Mutations in a nanobody modelled against a Celeribacter ester cyclase

The nanobody covers a largely helical patch on an ester cyclase from Celeribacter sp., where acidic side chains lie beside nonpolar ones and loops add to the surface. Every structure and outcome described here is computed, and none comes from a measurement. Residues are numbered sequentially along each chain, not by an antibody scheme.

Target sequence: MTTAAALYQAFYDRVWVQGDIDAIDDYLTNDTASKGLLTDFSANAQDVKELVLAARAMLCEIACTVDVAVDADPWYWAHVTISGRHAKTMQPTDFTAQVMGRMEDGALVEVYNTVDLLSFFEKMGSLPENATALMLSGEQFD

Starting nanobody sequence: QVQLVESGGGLVQAGGSLRLSCAASGSISGALSMGWYRQAPGKQRELVAAIFPNGTTYYADSVKGRFTLSRDNAKNTVYLQMNSLKPEDTAVYYCNVFGSRRYWGQGTQVTVSS

Predicted complex (target, then binder):
């Protein structure tokens, strides 16, 4: 098991699956720059706490799996699958994310995220089905 | 552009109660949360309580069971009812709206005397 796999599996399990928001402080600080969670936004530990709380309000039965992980000290990368159900309709959903973080003095100080939010919002009913294909064909949504 | 107007701070004896309010002016349609942070002297600002668009609330462990956050959607106002106050609750309390940006109030002092 790589350091990246152990790190990210523990992070996602404690924070996302178990909802232990204060566990974020074991991984991130208020000086952390985590990008890719919102457009043009750099999130520190407190920002990530609120983002996680907002997202977890939409889902239940959350599970996370690290699919592939790579150690490139001081950088640690993983591809993860997140699954769950819409909190109201119980409709199942899953989406993927990639996370690459630079470790410094026991904390992730610089993090890059790519989250498949289109797939997530399509499956949650917030976007029309096939939203990506529609937009590639020239459609625009309000 | 969101402006936050806070009220309700003050001096209170341990065991007492205070009710903070924060009214948001301007559009909060893109907000992910509204709530309260606090900052004690020499400490970092910490999240106390937040309410999300679906009505779900979060409370820090140190205030859970003693503080209650509520929202009046018609007025874009949140209220923090603080009961069983302890000297450790002494801090400047800041209203916060979080979304694509963070908006902060000016802060209101809460002082809990023994």
């Amino acid at each position: 098991m790589t350091t990246a796999a152990a790190l990210y599996q523990a992070f996602y399990d404690r924070v996302w699956v178990q909802g232990d928001i204060d566990a974020i402080d074991d991984y991130l600080t208020n000086d952390t720059a985590s990008k890719g969670l919102l457009t043009d936004f750099s999130a520190n530990a407190q920002d990530v706490k609120e983002l996680v709380l907002a997202a977890r309000a939409m889902l239940c039965e959350i599970a996370c799996t690290v699919d592939v992980a790579v150690d490139a000290d001081p950088w640690y990368w993983a591809h993860v699958t997140i699954s769950g159900r819409h909190a109201k309709t119980m409709q199942p959903t899953d989406f993927t994310a990639q996370v690459m973080g630079r470790m410094e003095d026991g904390a992730l100080v610089e993090v890059y995220n790519t989250v498949d939010l289109l797939s997530f919002f399509e499956k949650m009913g917030s976007l029309p089905e096939n939203a990506t294909a529609l937009m590639l064909s020239g459609e625009q949504f309000d | 552009q969101v402006q936050l107007v806070e009220s309700g701070g003050g001096l209170v004896q341990a065991g007492g109660s205070l009710r903070l309010s924060c009214a948001a002016s301007g559009s909060i349609s893109g907000a992910l949360s509204m709530g309260w942070y606090r900052q004690a002297p020499g400490k970092q600002r910490e999240l106390v309580a937040a309410i999300f668009p679906n009505g779900t609330t979060y409370y820090a462990d140190s205030v859970k069971g003693r503080f209650t956050l509520s929202r009046d959607n018609a007025k874009n106002t949140v209220y923090l009812q603080m009961n069983s106050l302890k000297p450790e609750d002494t801090a400047v309390y800041y209203c916060n709206v979080f979304g694509s940006r963070r908006y902060w109030g000016q802060g209101t002092q809460v002082t809990v005397s023994s």

In the starting model, the binder's Ser33, Tyr37 and Arg102 converge on target Glu50, while its Phe52, Tyr58 and Phe98 rest against the neighbouring surface. All mutations are in the binder, and each design is made from the running best, initially this starting sequence.

(1) Arg102Tyr, in CDR3, is predicted to weaken binding. The arginine forms salt bridges with target Asp47 and Glu50, whereas tyrosine lies against Asp47 and hydrogen-bonds to it, without reaching Glu50. A neutral side chain appears to be a poor substitute for a positive charge beside these carboxylates.

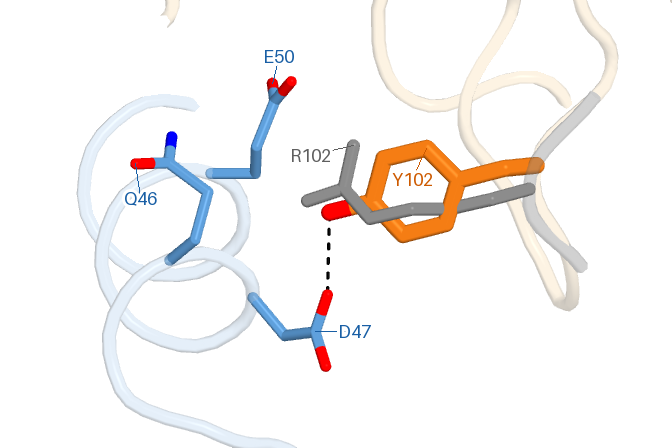
Arg102Tyr is shown with target Gln46, Asp47 and Glu50, with the old side chain gray, the new one orange and target residues blue, as in all the close-ups. Dashes in these pictures mark polar contacts in a single prediction; some don't hold up in repeat predictions, and the text doesn't count them.

(2) Ser33Met, in CDR1, ranks worse. Serine donates a hydrogen bond to target Glu50, and methionine can only rest against that residue. Elsewhere, binder Tyr37 gains a hydrogen bond to target Gln46, and binder Gln44 loses one to target Asn30. The likely cost is placing a nonpolar chain beside a carboxylate that had a hydroxyl partner.

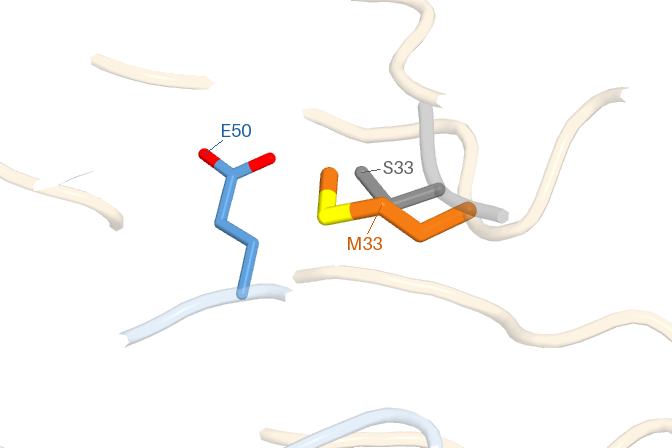
Ser33Met is shown with target Glu50.

(3) With Phe98Trp, in CDR3, computed binding goes up. Tryptophan keeps the phenylalanine's contacts with target Phe41, Asp47, Glu50 and Leu51 and extends to Leu38. Binder Leu32 also settles against target Ala54, and binder Leu47 and Phe52 against Glu50. The larger ring probably fills this partly hydrophobic site more completely. This design becomes the running best.

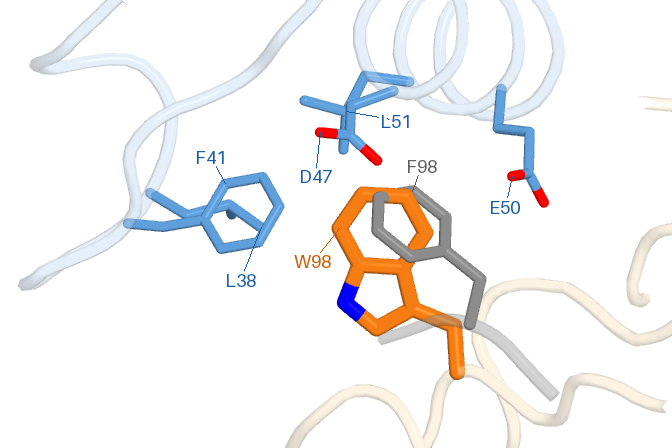
Phe98Trp is shown with target Leu38, Phe41, Asp47, Glu50 and Leu51.

(4) Leu32Ile, in CDR1, leaves computed binding essentially unchanged. Leucine lies against target Ala54, which isoleucine only grazes, suggesting that little depends on the closeness of this contact. The running best keeps leucine.

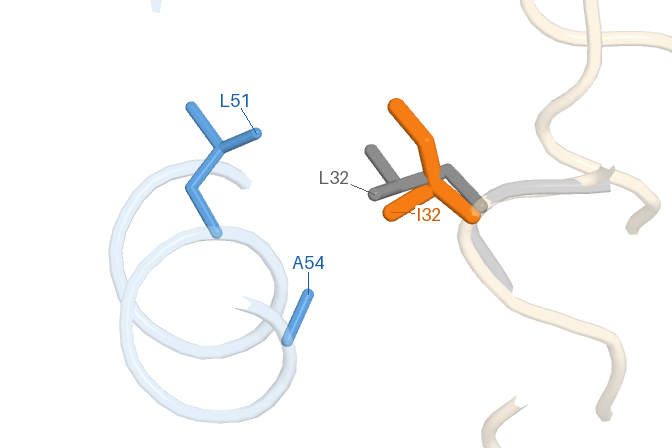
Leu32Ile is shown with target Leu51 and Ala54.

(5) Arg102Asn ranks far worse. The variant cannot be placed reliably on the target, so its contacts are unknown. Asparagine is short and neutral, and presumably cannot replace the arginine's salt bridges to target Asp47 and Glu50.

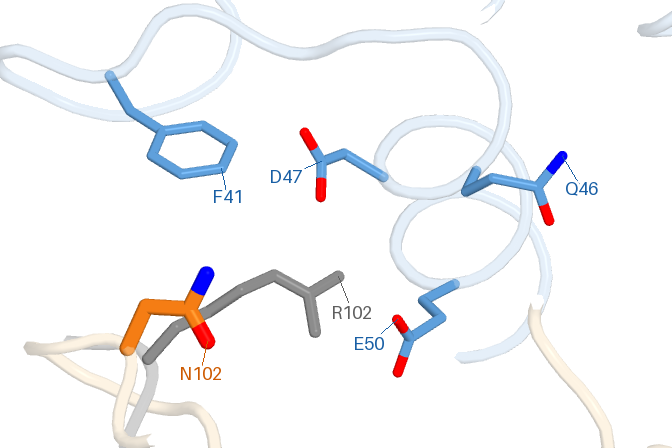
Arg102Asn, laid onto the earlier design's pose, is shown with target Phe41, Gln46, Asp47 and Glu50.

(6) Thr56Ala, in CDR2, is predicted to diminish binding. Threonine only brushes target Ala57, and alanine makes no consistent contact with the target. So small a change in contact does not readily explain the result.

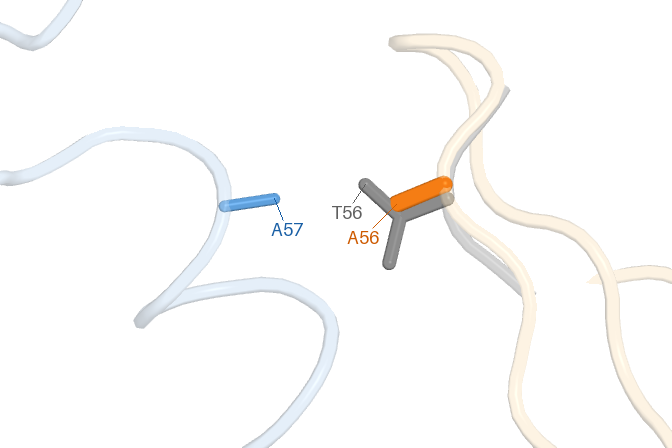
Thr56Ala is shown with target Ala57.

(7) Arg102Lys ranks about level with the running best. Lysine preserves the salt bridges to target Asp47 and Glu50. Set beside the tyrosine and asparagine variants, this suggests that the position needs a positive charge on a long side chain, rather than arginine specifically. Arginine is retained.

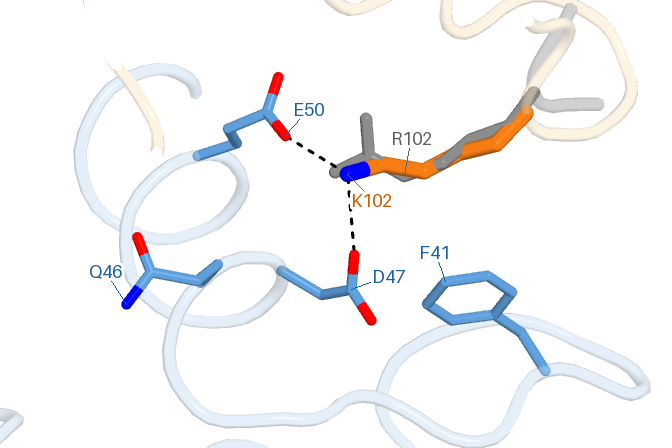
Arg102Lys is shown with target Phe41, Gln46, Asp47 and Glu50.

(8) Computed binding goes down with Tyr58Leu, in CDR2. In the running best, tyrosine lies against target Ile21 and Leu53 and hydrogen-bonds to Asp22. Leucine keeps only the Leu53 contact, probably because it is shorter and has no hydroxyl. Binder Tyr37 also loses its packing against target Glu50, and binder Gln44 parts from target Asn30.

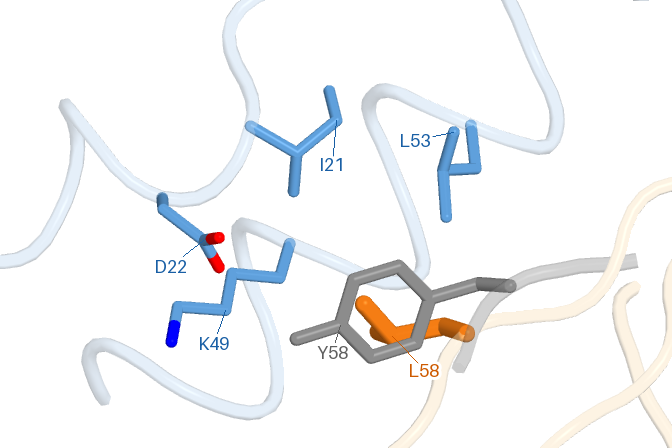
Tyr58Leu is shown with target Ile21, Asp22, Lys49 and Leu53.

(9) Asn54Ala, in CDR2, is predicted to boost binding. The asparagine hydrogen-bonds to the backbone of target Ala57 in the starting model, but in the running best it merely skims that residue, as does the new alanine. Elsewhere, the backbone of binder Arg45 gains a hydrogen bond to target Gln46, while binder Tyr37 and Gln44 lose packing against target Glu50 and Asn30, respectively. The local contacts do not explain the gain, although a small adjustment across the interface may contribute. This design, carrying Trp98 and Ala54, is the new running best.

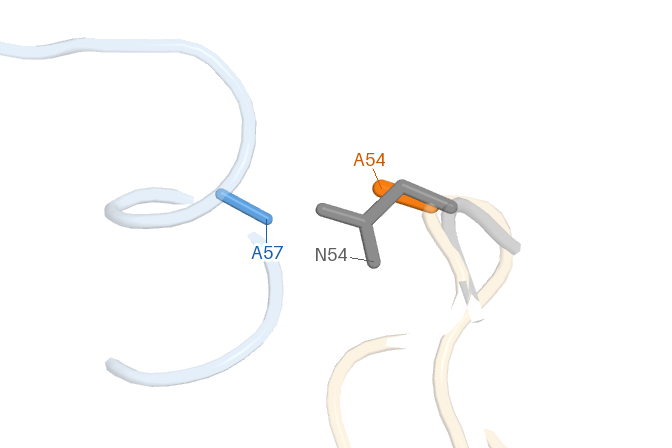
Asn54Ala is shown with target Ala57.

(10) Phe52Tyr, in CDR2, is predicted to weaken binding sharply. Tyrosine keeps the phenylalanine's contacts with target Glu50, Leu53 and Ala54 and adds a hydrogen bond to Glu50. However, binder Arg45 loses its backbone bond to target Gln46, and binder Tyr58 no longer lies closely against target Asp22. Accommodating the hydroxyl may disturb the wider fit by more than its hydrogen bond repays.

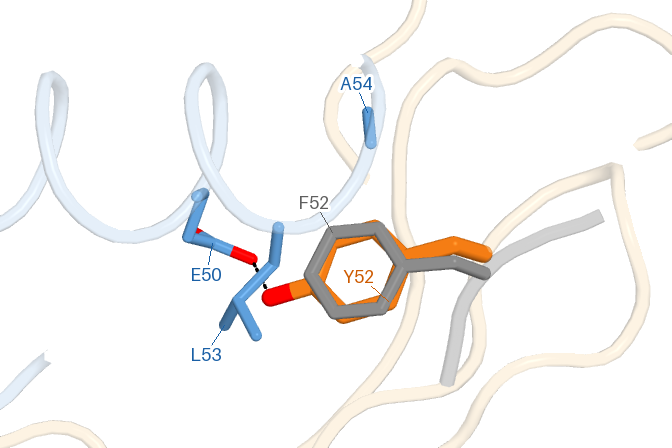
Phe52Tyr is shown with target Glu50, Leu53 and Ala54.

(11) Tyr58Phe ranks much worse. The ring still meets target Ile21 and Leu53, but both the hydrogen bond and the packing with Asp22 disappear. Binder Arg45 loses its bond to target Gln46, although binder Tyr37 and Gln44 regain their packing. Since the mutation removes only the hydroxyl, that group's link to Asp22 appears important.

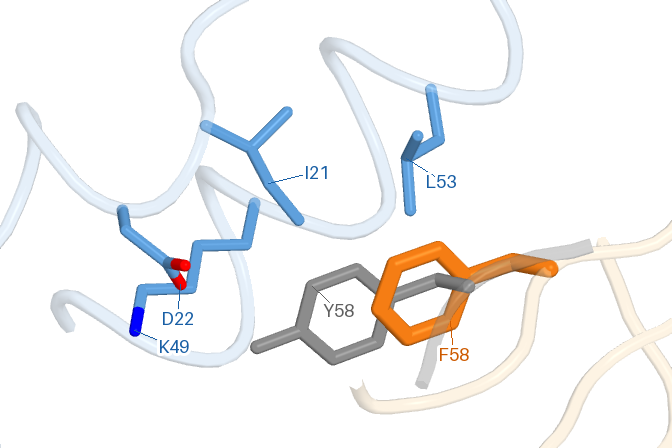
Tyr58Phe is shown with target Ile21, Asp22, Lys49 and Leu53.

(12) With Tyr58Asp, computed binding falls steeply. No dependable binding arrangement emerges. Aspartate removes the ring that covers target Ile21 and Leu53 and would put a negative charge near Asp22, and either change could be responsible.

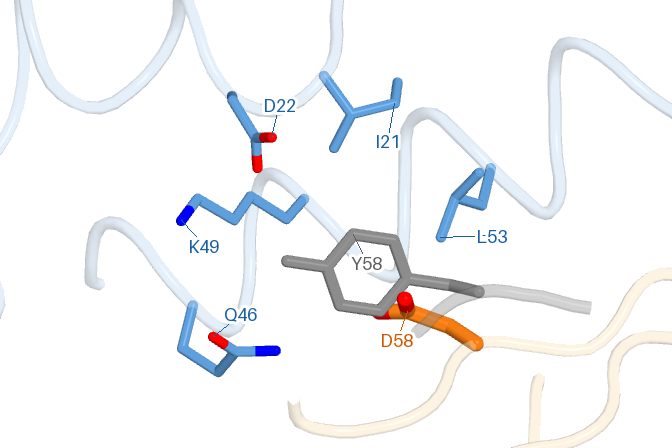
Tyr58Asp is shown with target Ile21, Asp22, Gln46, Lys49 and Leu53.

(13) Phe52Tyr and Arg102Ile together rank far worse. The position of the binder becomes uncertain, so no new contacts can be assigned. Isoleucine cannot form salt bridges with target Asp47 and Glu50, but Phe52Tyr alone already carries a large penalty, and the share due to Arg102Ile cannot be separated.

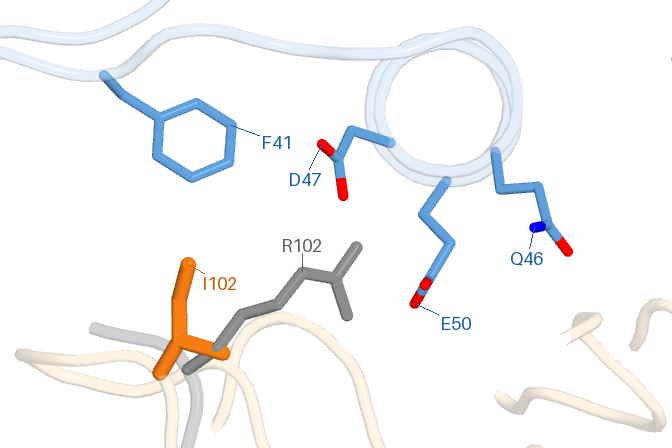
Arg102Ile, laid onto the earlier design's pose, is shown with target Phe41, Gln46, Asp47 and Glu50.

(14) Arg102Tyr, now in a binder carrying Trp98 and Ala54, is predicted to diminish binding greatly. Unlike design 1, this variant yields no trustworthy placement on the target. The mutations retained since then do not seem to compensate for losing the salt bridges to target Asp47 and Glu50.

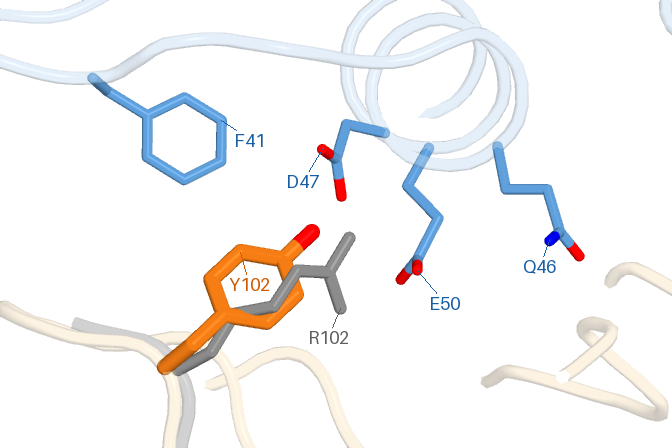
Arg102Tyr, laid onto the earlier design's pose, is shown with target Phe41, Gln46, Asp47 and Glu50.

(15) Phe52Ser sends computed binding far down. Serine gives up the contacts with target Glu50, Leu53 and Ala54 and only grazes Ala57. The binder shifts on the target, and its Tyr58 loses packing against target Asp22. A small polar side chain probably leaves the nonpolar surface of Leu53 and Ala54 without adequate cover.

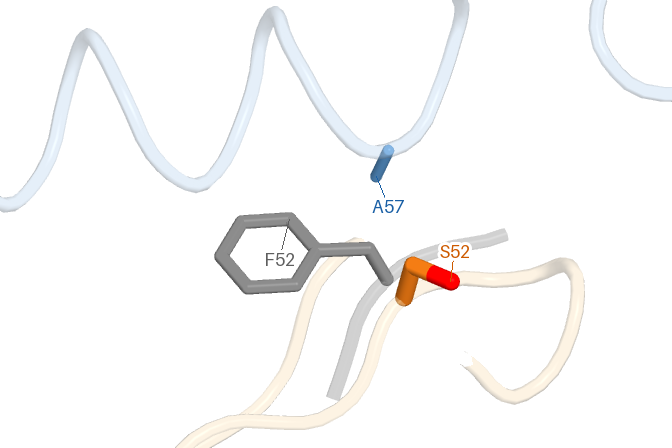
Phe52Ser is shown with target Ala57, with the old binder laid onto the new pose.

(16) Leu32Ile combined with Phe52Val is predicted to strengthen binding. Isoleucine lightly touches target Leu51 and Ala54, where leucine lay against Ala54. Valine keeps the phenylalanine's contacts with target Leu53 and Ala54 but leaves Glu50, against which binder Ser33 and Tyr37 now pack. Binder Leu47 also gains contact with target Lys49. A compact nonpolar residue at position 52 may cover the hydrophobic patch while giving its neighbours room. Leu32Ile alone makes little difference in an earlier background, but Phe52Val is never tested alone, so the gain belongs to the pair. Both mutations are kept.

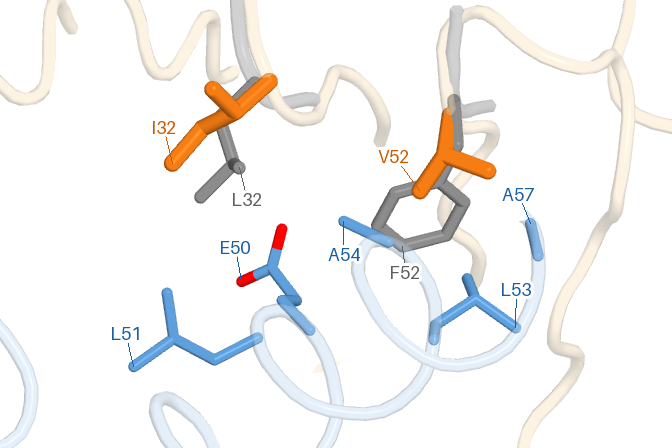
Phe52Val and Leu32Ile are shown with target Glu50, Leu51, Leu53, Ala54 and Ala57.

Design 16 is the best overall. It carries Leu32Ile, Phe52Val, Asn54Ala and Phe98Trp, ranks far better than the starting nanobody, and has a confidently predicted interface.

Final nanobody sequence: QVQLVESGGGLVQAGGSLRLSCAASGSISGAISMGWYRQAPGKQRELVAAIVPAGTTYYADSVKGRFTLSRDNAKNTVYLQMNSLKPEDTAVYYCNVWGSRRYWGQGTQVTVSS

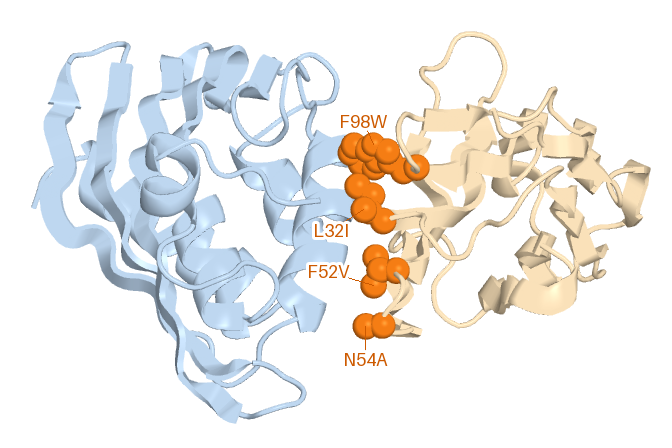
The whole final complex is shown with the target pale blue, the binder pale orange and the side chains that differ from the start as orange spheres.

The predictions favor a binder that meets this target's acidic residues with positive charge or hydrogen-bond donors and covers the nonpolar surface between them. Binder position 102 calls for arginine or lysine opposite target Asp47 and Glu50, with Ser33 and Tyr37 also hydrogen-bonding to Glu50. Position 58 favors tyrosine, whose ring covers target Ile21 and Leu53 while its hydroxyl reaches Asp22 and, in the final model, Lys49. Position 98 favors tryptophan against target Leu38, Phe41 and Leu51. Position 52 suits a nonpolar side chain over target Leu53 and Ala54, either phenylalanine or, alongside Ile32, valine. Alanine at binder position 54 and threonine at 56 are also preferred, for less clear reasons. The changes to avoid are a neutral residue at 102, methionine at 33, loss of the tyrosine hydroxyl at 58, and tyrosine or serine at 52, even where the replacement offers a new hydrogen bond.